Fitting a nanobody to a DUF86 protein

The surface this nanobody covered was mostly helical, a patch of hydrophobic and aromatic side chains mixed with charged ones, with a short loop along one edge. It belongs to a DUF86 domain-containing protein from Actinomycetes, shown here as what may be a single domain.

Target: MTDDARVSRVLDDVKQFARTAERIVGRGREAFVDPDDDIVRRAGRSVIIDVSAAVDRLPDDFRARFPDVPWRDIRDTRNYVAHQYDGVRDDLIWSTLTSHLPALVRRLCDS

Starting nanobody: EVQLVESGGGVVQPGGSLRLSCVASRIPWLPPEMAWYRQTPGNQRDWLATIEIDGPTEYADSVKGRFTVSRDNAKNTVYLQMNSLRPEDTALYYCRDITSDYWGQGTLVTVSS

Here is the predicted structure of the unmutated complex.
């Protein structure tokens, strides 16, 4: 029961983050990679950090039910995007927002 | 745990071309730094090419100008385009996730004279 409530809350948070990601990518790729305006990229980075932190709160036995989900990569992505190197990582963040995050939501949430 | 699966090997005449693919068995969020190696019987694996997370590439002198490594992160796939193949390119070709030190099973390329 306590684990079920925690899982439900985390999955609701992840779904909300995925909706935010849809709005971010909806601004278009050109806005995302704009060298003079980094607001959209920073928003995208924040969503990824939030998703990674959220899934860390899932119980171990819940994550074990989904061995096909790359849990370690999801955690490591937070560290990667938090260490701000340069704009070369923008393609990686874009692919995470447009492909990986929607796939994660579908796998965990059926929505 | 990631499995890497190479494909695209085969038999080709000298001067011919092949494109190898390396696909991860699951979709990683953080694409790793990847490399291609080759091995002939009784020898160590020789490094051929590296492609970094963000796209920069490096090549061994023996293949520079003939081989091109590329990646499609949306498909979790790394490619090795091999042109102007020579009999000495005959080998078992491996991809490697350098970050995690995972290796594929290899795909055989035979260049027959």

Residues are numbered sequentially along each chain, without an antibody numbering scheme. All structures were computed, and each replacement's effect was inferred from the modelled interface rather than measured.

At the start, the binder's CDR1 loop made most of the contacts, with Trp29 lying against the target's Asp73, Ile74, Thr77, Thr96, His100, Leu101 and Leu104. In CDR2, Ile53 and Asp54 met the target's Tyr80. Each design was made from the running best and compared with it.

For L30I+E52S, predicted binding held steady. The binder's Leu30 had rested on the target's Asp76, Tyr80 and Leu92, while Glu52 in CDR2 had no consistent partner. The variant could not be placed reliably, so contacts offered no explanation, and the starting design stayed.

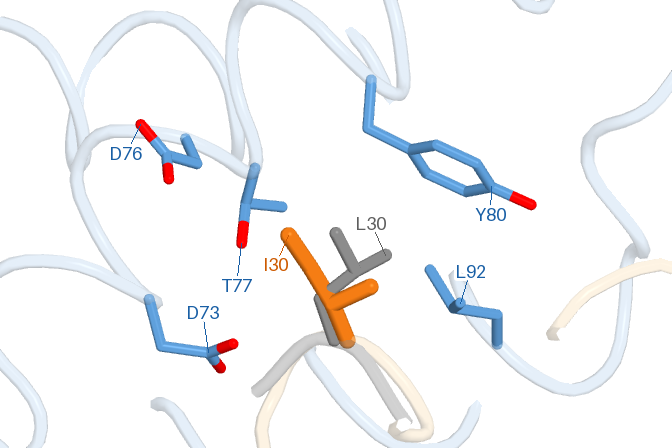
L30I near the target's Asp76, Tyr80 and Leu92, with the old side chain gray, the new one orange and target residues blue. These views use one predicted model apiece and draw its polar contacts as dashes; the description keeps to bonds found in a majority of the models.

The predicted effect of W29K+P31Y on affinity was detrimental. The binder's Pro31 had only grazed the target's Leu92, but Trp29 had filled a largely hydrophobic site that would probably suit a charged lysine poorly. The variant's pose was uncertain, and neither replacement could be blamed alone.

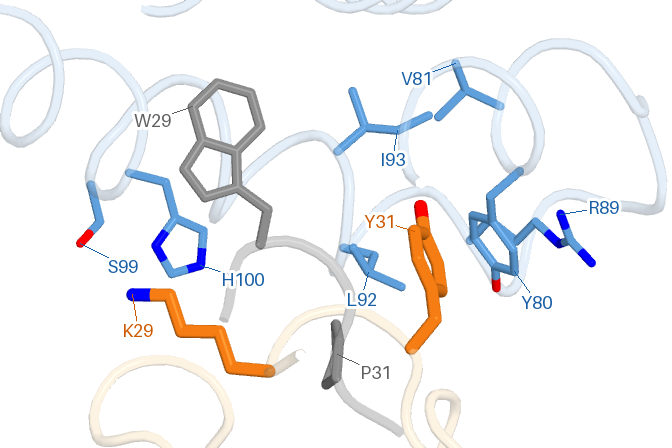
W29K+P31Y laid onto the earlier design's pose, near the target's Tyr80, Leu92 and His100.

The modelled affinity of P28Y+W29V came out behind the running best. The binder's Pro28 had made a backbone hydrogen bond to the target's His100. Valine is hydrophobic but far smaller than tryptophan, so lost bulk was a plausible cause, though the tyrosine may have contributed and no dependable pose emerged.

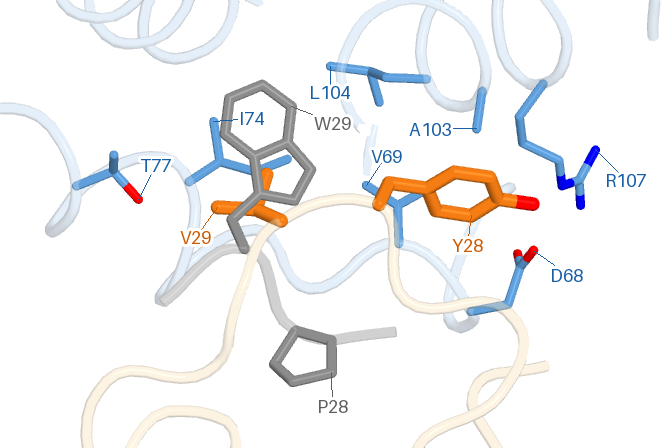
P28Y+W29V near the target's Ile74, Thr77, Ala103 and Leu104.

For P28V+P32L, predicted binding was much stronger, and this became the running best. The pose shifted. Val28 gave up the proline's bond to the target's His100 and settled against Ala103 and Leu104. Where the binder's Pro32 had found no regular partner, Leu32 lay on the target's Asp73, Thr77 and Asp76, its backbone hydrogen-bonding to Asp73. The binder's Trp29 also gained a hydrogen bond to Thr77, while Leu30 left Asp76 and Tyr80. Removing two rigid prolines may have let CDR1 fit more closely, but the credit belonged to the pair.

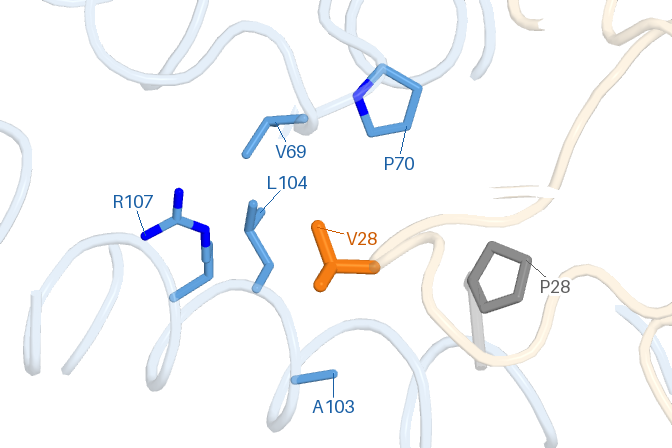
P28V near the target's Val69, Ala103 and Leu104, with the old binder laid onto the new pose.

The effect of L30I, now alone and in the shifted pose, was predicted to be beneficial, and it was kept. Leucine had touched the target's Leu92 and His100; isoleucine retained only His100. Elsewhere, the binder's Val28 reached the target's Arg107, and its Asp54 formed a salt bridge with Arg89. The gain may therefore have come from how the branched side chain positioned the loops.

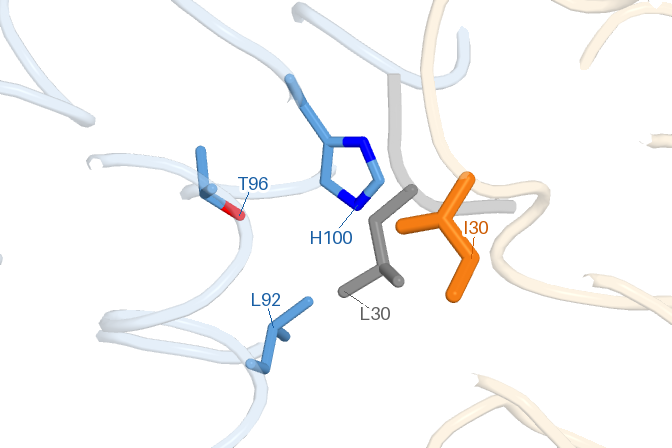
L30I beside the target's Leu92, Thr96 and His100.

The computed affinity of I53T+D97S came out even, and the pair was set aside. The binder's Ile53 had sat against the target's Tyr80 and Leu92, which threonine merely brushed. In CDR3, serine removed a negative charge close to the target's Asp73, and the binder's Ser100 gained a backbone hydrogen bond to that residue. Weaker packing and reduced repulsion may have cancelled.

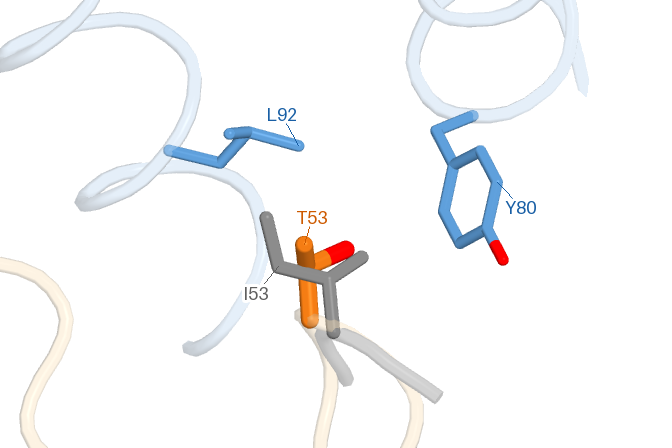
I53T beside the target's Tyr80 and Leu92.

For D54P, predicted binding was weaker. The binder's aspartate had touched the target's Val88 and paired with Arg89, whereas proline leaned on Tyr80 and had no charge to offer. Losing the salt bridge was a likely cause, although the binder's Val28 also left Arg107 and its Thr99 left Asp76.

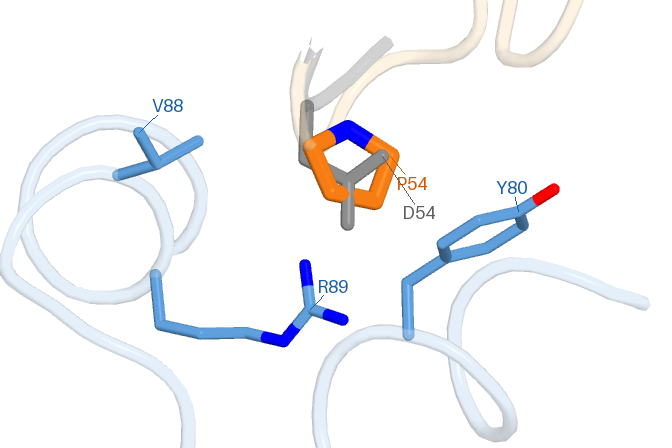
D54P among the target's Tyr80, Val88 and Arg89.

The expected effect of D54S+S100D was detrimental. Ser54 lost the bridge to the target's Arg89 and only skimmed Gly87. In CDR3, the binder's Ser100 had touched Pro70 and hydrogen-bonded to both the backbone and side chain of Asp73. Aspartate bonded to the target's backbone from Trp71 to Asp73, but brought a like charge next to Asp73. Either change could have hurt.

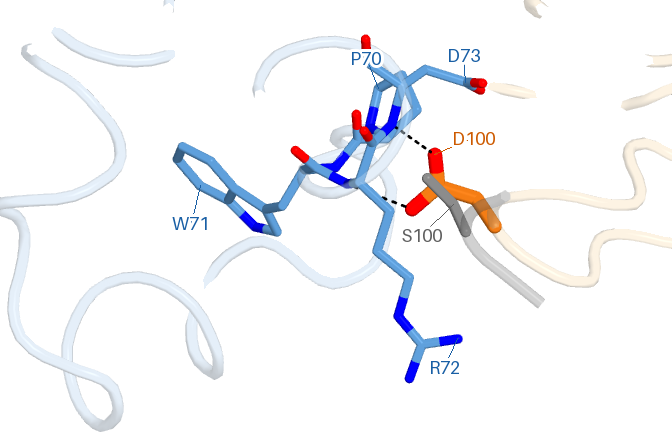
S100D beside the target's Pro70, Trp71, Arg72 and Asp73.

The predicted affinity of R26H came out level with the running best, which stayed. Arginine and histidine at this CDR1 position both made only glancing contact with the target's Asp68, so there was apparently little to lose.

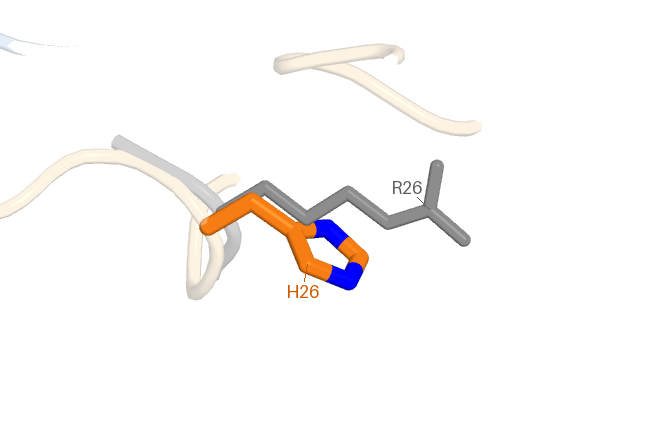
R26H, with no target residue close enough to be drawn.

For I27T, modelled binding was lower. The binder's Ile27 had rested on the target's Pro70, and the smaller, more polar threonine hardly reached it. The proline ring seemed to prefer a hydrophobic neighbour. The binder's Thr99 also lost touch with Asp76.

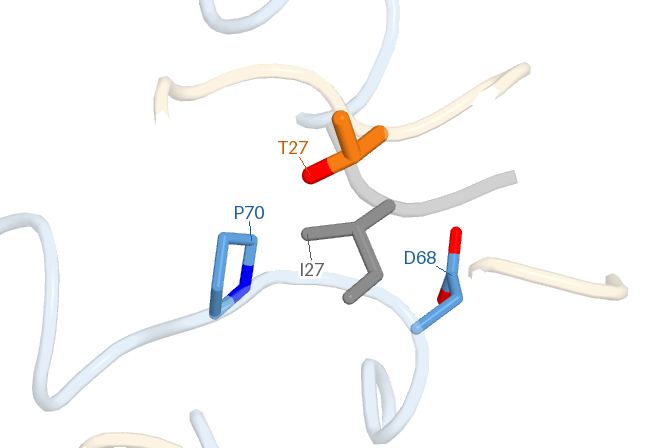
I27T near the target's Asp68 and Pro70.

The predicted effect of W29Y+D54E was strongly detrimental. Tyr29 kept the target's Pro70, Ile74, Thr96 and His100, but lost tryptophan's contacts with Asp73 and Leu104 and its hydrogen bond to Thr77. The longer Glu54 hydrogen-bonded to Tyr80 and touched Arg89 without forming the salt bridge. Both replacements preserved the general chemistry yet seemed to miss the geometry, and their shares of the loss could not be separated.

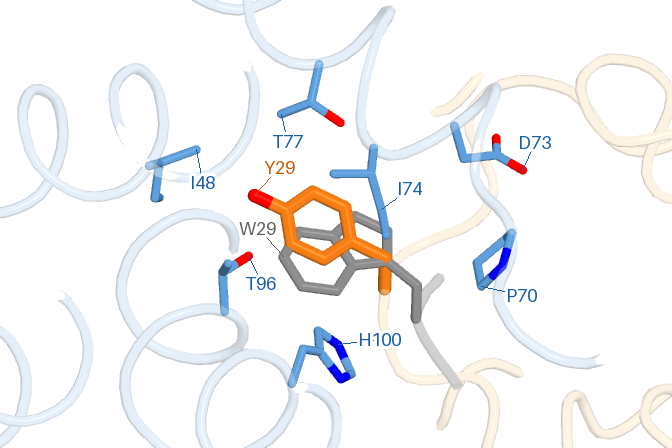
W29Y among the target's Pro70, Ile74, Thr77, Thr96 and His100.

The computed affinity of I98T came out even, so it was not kept. Neither side chain at this CDR3 position made lasting contact with the target, which probably explained the indifference.

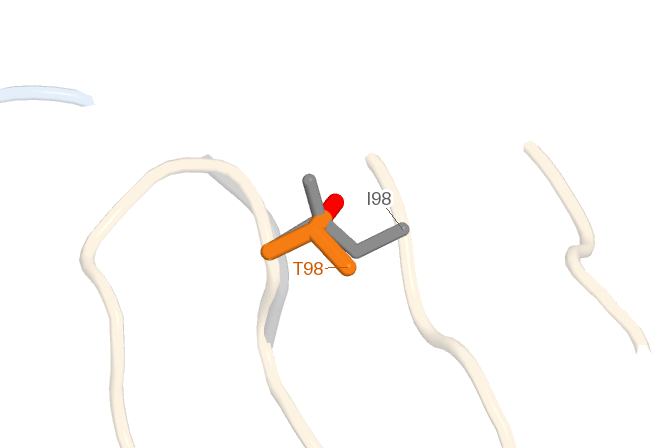
I98T, with no target residue near enough to be drawn.

For E33K+I53V, predicted binding was higher, and both were carried forward. Val53 preserved isoleucine's packing on the target's Tyr80 and Leu92. In CDR1, Glu33 had grazed Asp73, and lysine grazed both Asp73 and Tyr80. The binder's Glu52 also came to rest on Tyr80, while its Gln3 left Asp68. A positive charge may have suited this acidic neighbourhood, but no salt bridge appeared and neither replacement was tested alone.

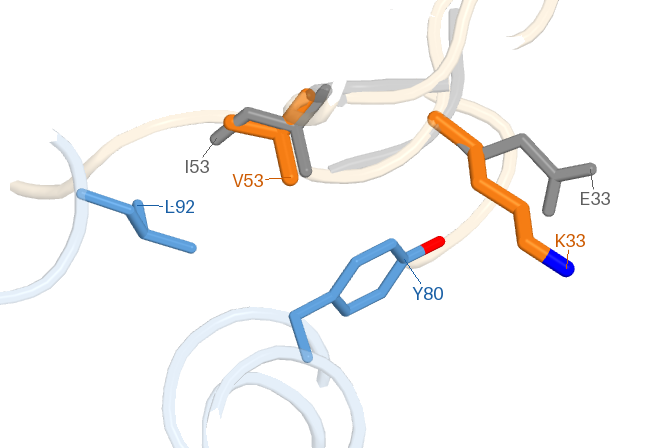
E33K+I53V, with the target's Tyr80 and Leu92.

The modelled effect of I30P on affinity was detrimental. Proline kept isoleucine's contact with the target's His100 and added Leu92, and the binder's Trp29 gained packing on Val51 and Thr77. However, the binder's Val28 lost its contacts with Asp68 and Arg107, including a backbone-to-backbone hydrogen bond to Asp68. Proline's constrained backbone may have pulled that part of CDR1 out of place.

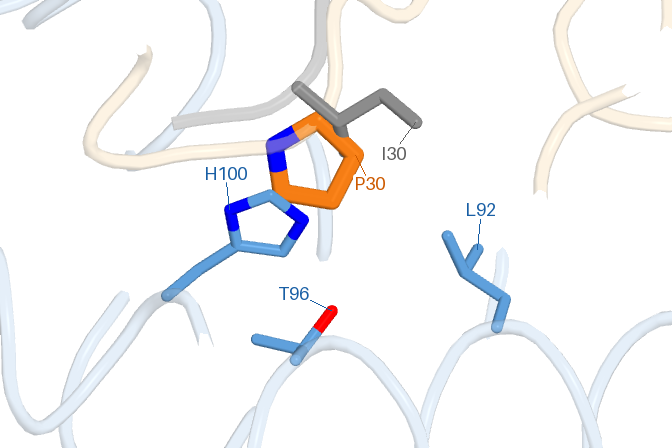
I30P beside the target's Leu92, Thr96 and His100.

The predicted affinity of L32K fell far behind the running best. The binder's Leu32 had by then lain across the target's Asp73, Asp76, Thr77 and Tyr80. Lysine kept only the backbone hydrogen bond to Asp73, and the binder's Val28 again lost Asp68 and Arg107. Despite its two aspartates, this site appeared to reward hydrophobic packing over an opposite charge.

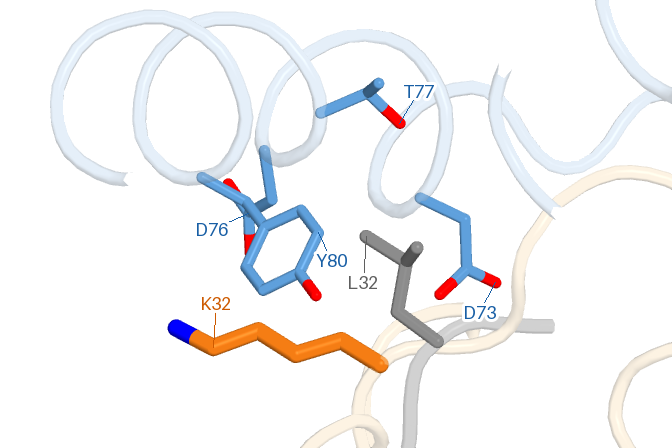
L32K facing the target's Asp73, Asp76, Thr77 and Tyr80.

For I30N+S100I, predicted binding was much lower. Asn30 stayed against the target's His100 and added a hydrogen bond to it. The binder's Ile100 still touched Pro70 and made a backbone bond to Arg72 but, having no hydroxyl, lost serine's bonds to Asp73. The binder's Val28 and Tyr102 also lost hydrogen bonds to the backbone of Asp68 and Pro67, respectively. The hold on the target's loop seemed to loosen, through either replacement or both.

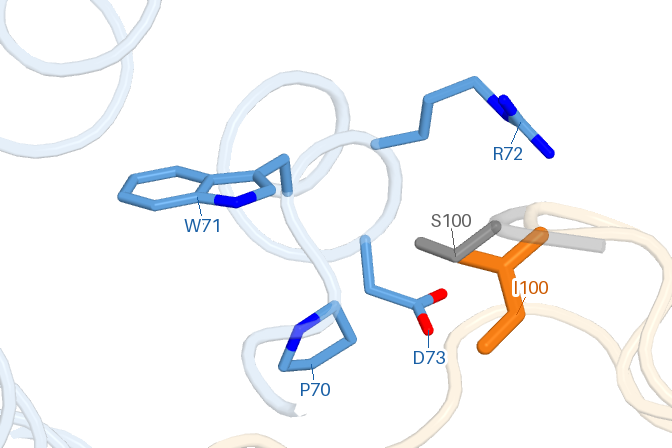
S100I beside the target's Pro70, Trp71, Arg72 and Asp73.

No effect on affinity was expected from V28I, and valine stayed. Both side chains touched the target's Asp68, Val69 and Arg107. Isoleucine added Pro70 and Leu104 but gave up Ala103 and the backbone bond to Asp68. Nearby, the binder's Ile27 left Pro70, and its Arg26 formed a salt bridge with Asp68 while approaching the like-charged Arg107. Gains and losses apparently balanced.

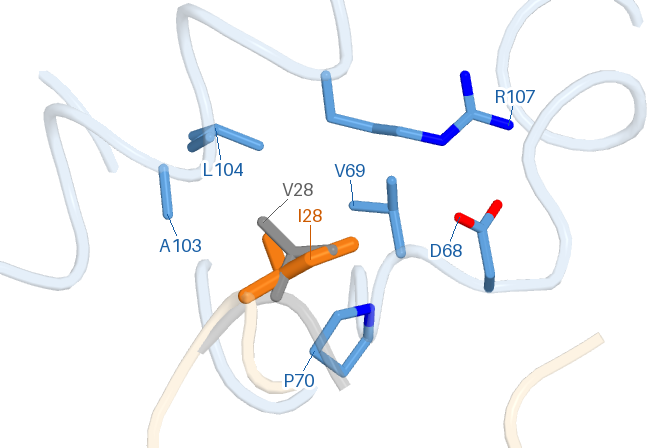
V28I among the target's Asp68, Val69, Pro70, Ala103, Leu104 and Arg107.

The best design overall carried P28V+L30I+P32L+E33K+I53V. It had a confidently modelled interface and was predicted to bind far better than the start.

Final nanobody: EVQLVESGGGVVQPGGSLRLSCVASRIVWIPLKMAWYRQTPGNQRDWLATIEVDGPTEYADSVKGRFTVSRDNAKNTVYLQMNSLRPEDTALYYCRDITSDYWGQGTLVTVSS

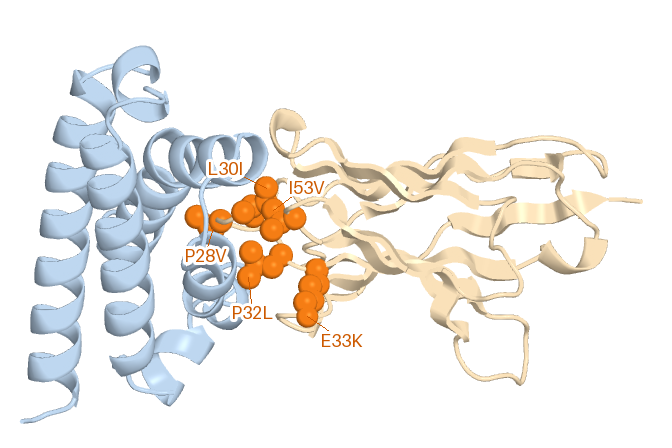
The whole final complex, with the target pale blue, the binder pale orange and side chains that differ from the start as orange spheres.

The predictions favored a hydrophobic CDR1 built around Trp29, which lay among the target's Ile74, Thr96, His100 and Leu104 and hydrogen-bonded to Thr77. Every design without it fell behind, though each carried a second replacement. Around it, they favored isoleucine at binder position 27 against the target's Pro70, valine or isoleucine at 28 near Val69 and Arg107, isoleucine at 30 against His100, and leucine at 32 across the helix from Asp73 to Tyr80.

In CDR2, the models preferred a branched hydrophobic side chain at 53 for the target's Tyr80 and Leu92, and aspartate at 54 to pair with Arg89. In CDR3, they favored keeping the small, neutral Ser100 bonded to the target's Asp73, with the binder's Thr99 and Tyr102 holding on at Arg72 and the Pro67 loop. Lysine at 33 belonged to a favorable pair, while positions 26 and 98 tolerated the replacements tried. The clearest things to avoid, by these predictions, were lysine at 32, threonine at 27, and proline at 30 or 54.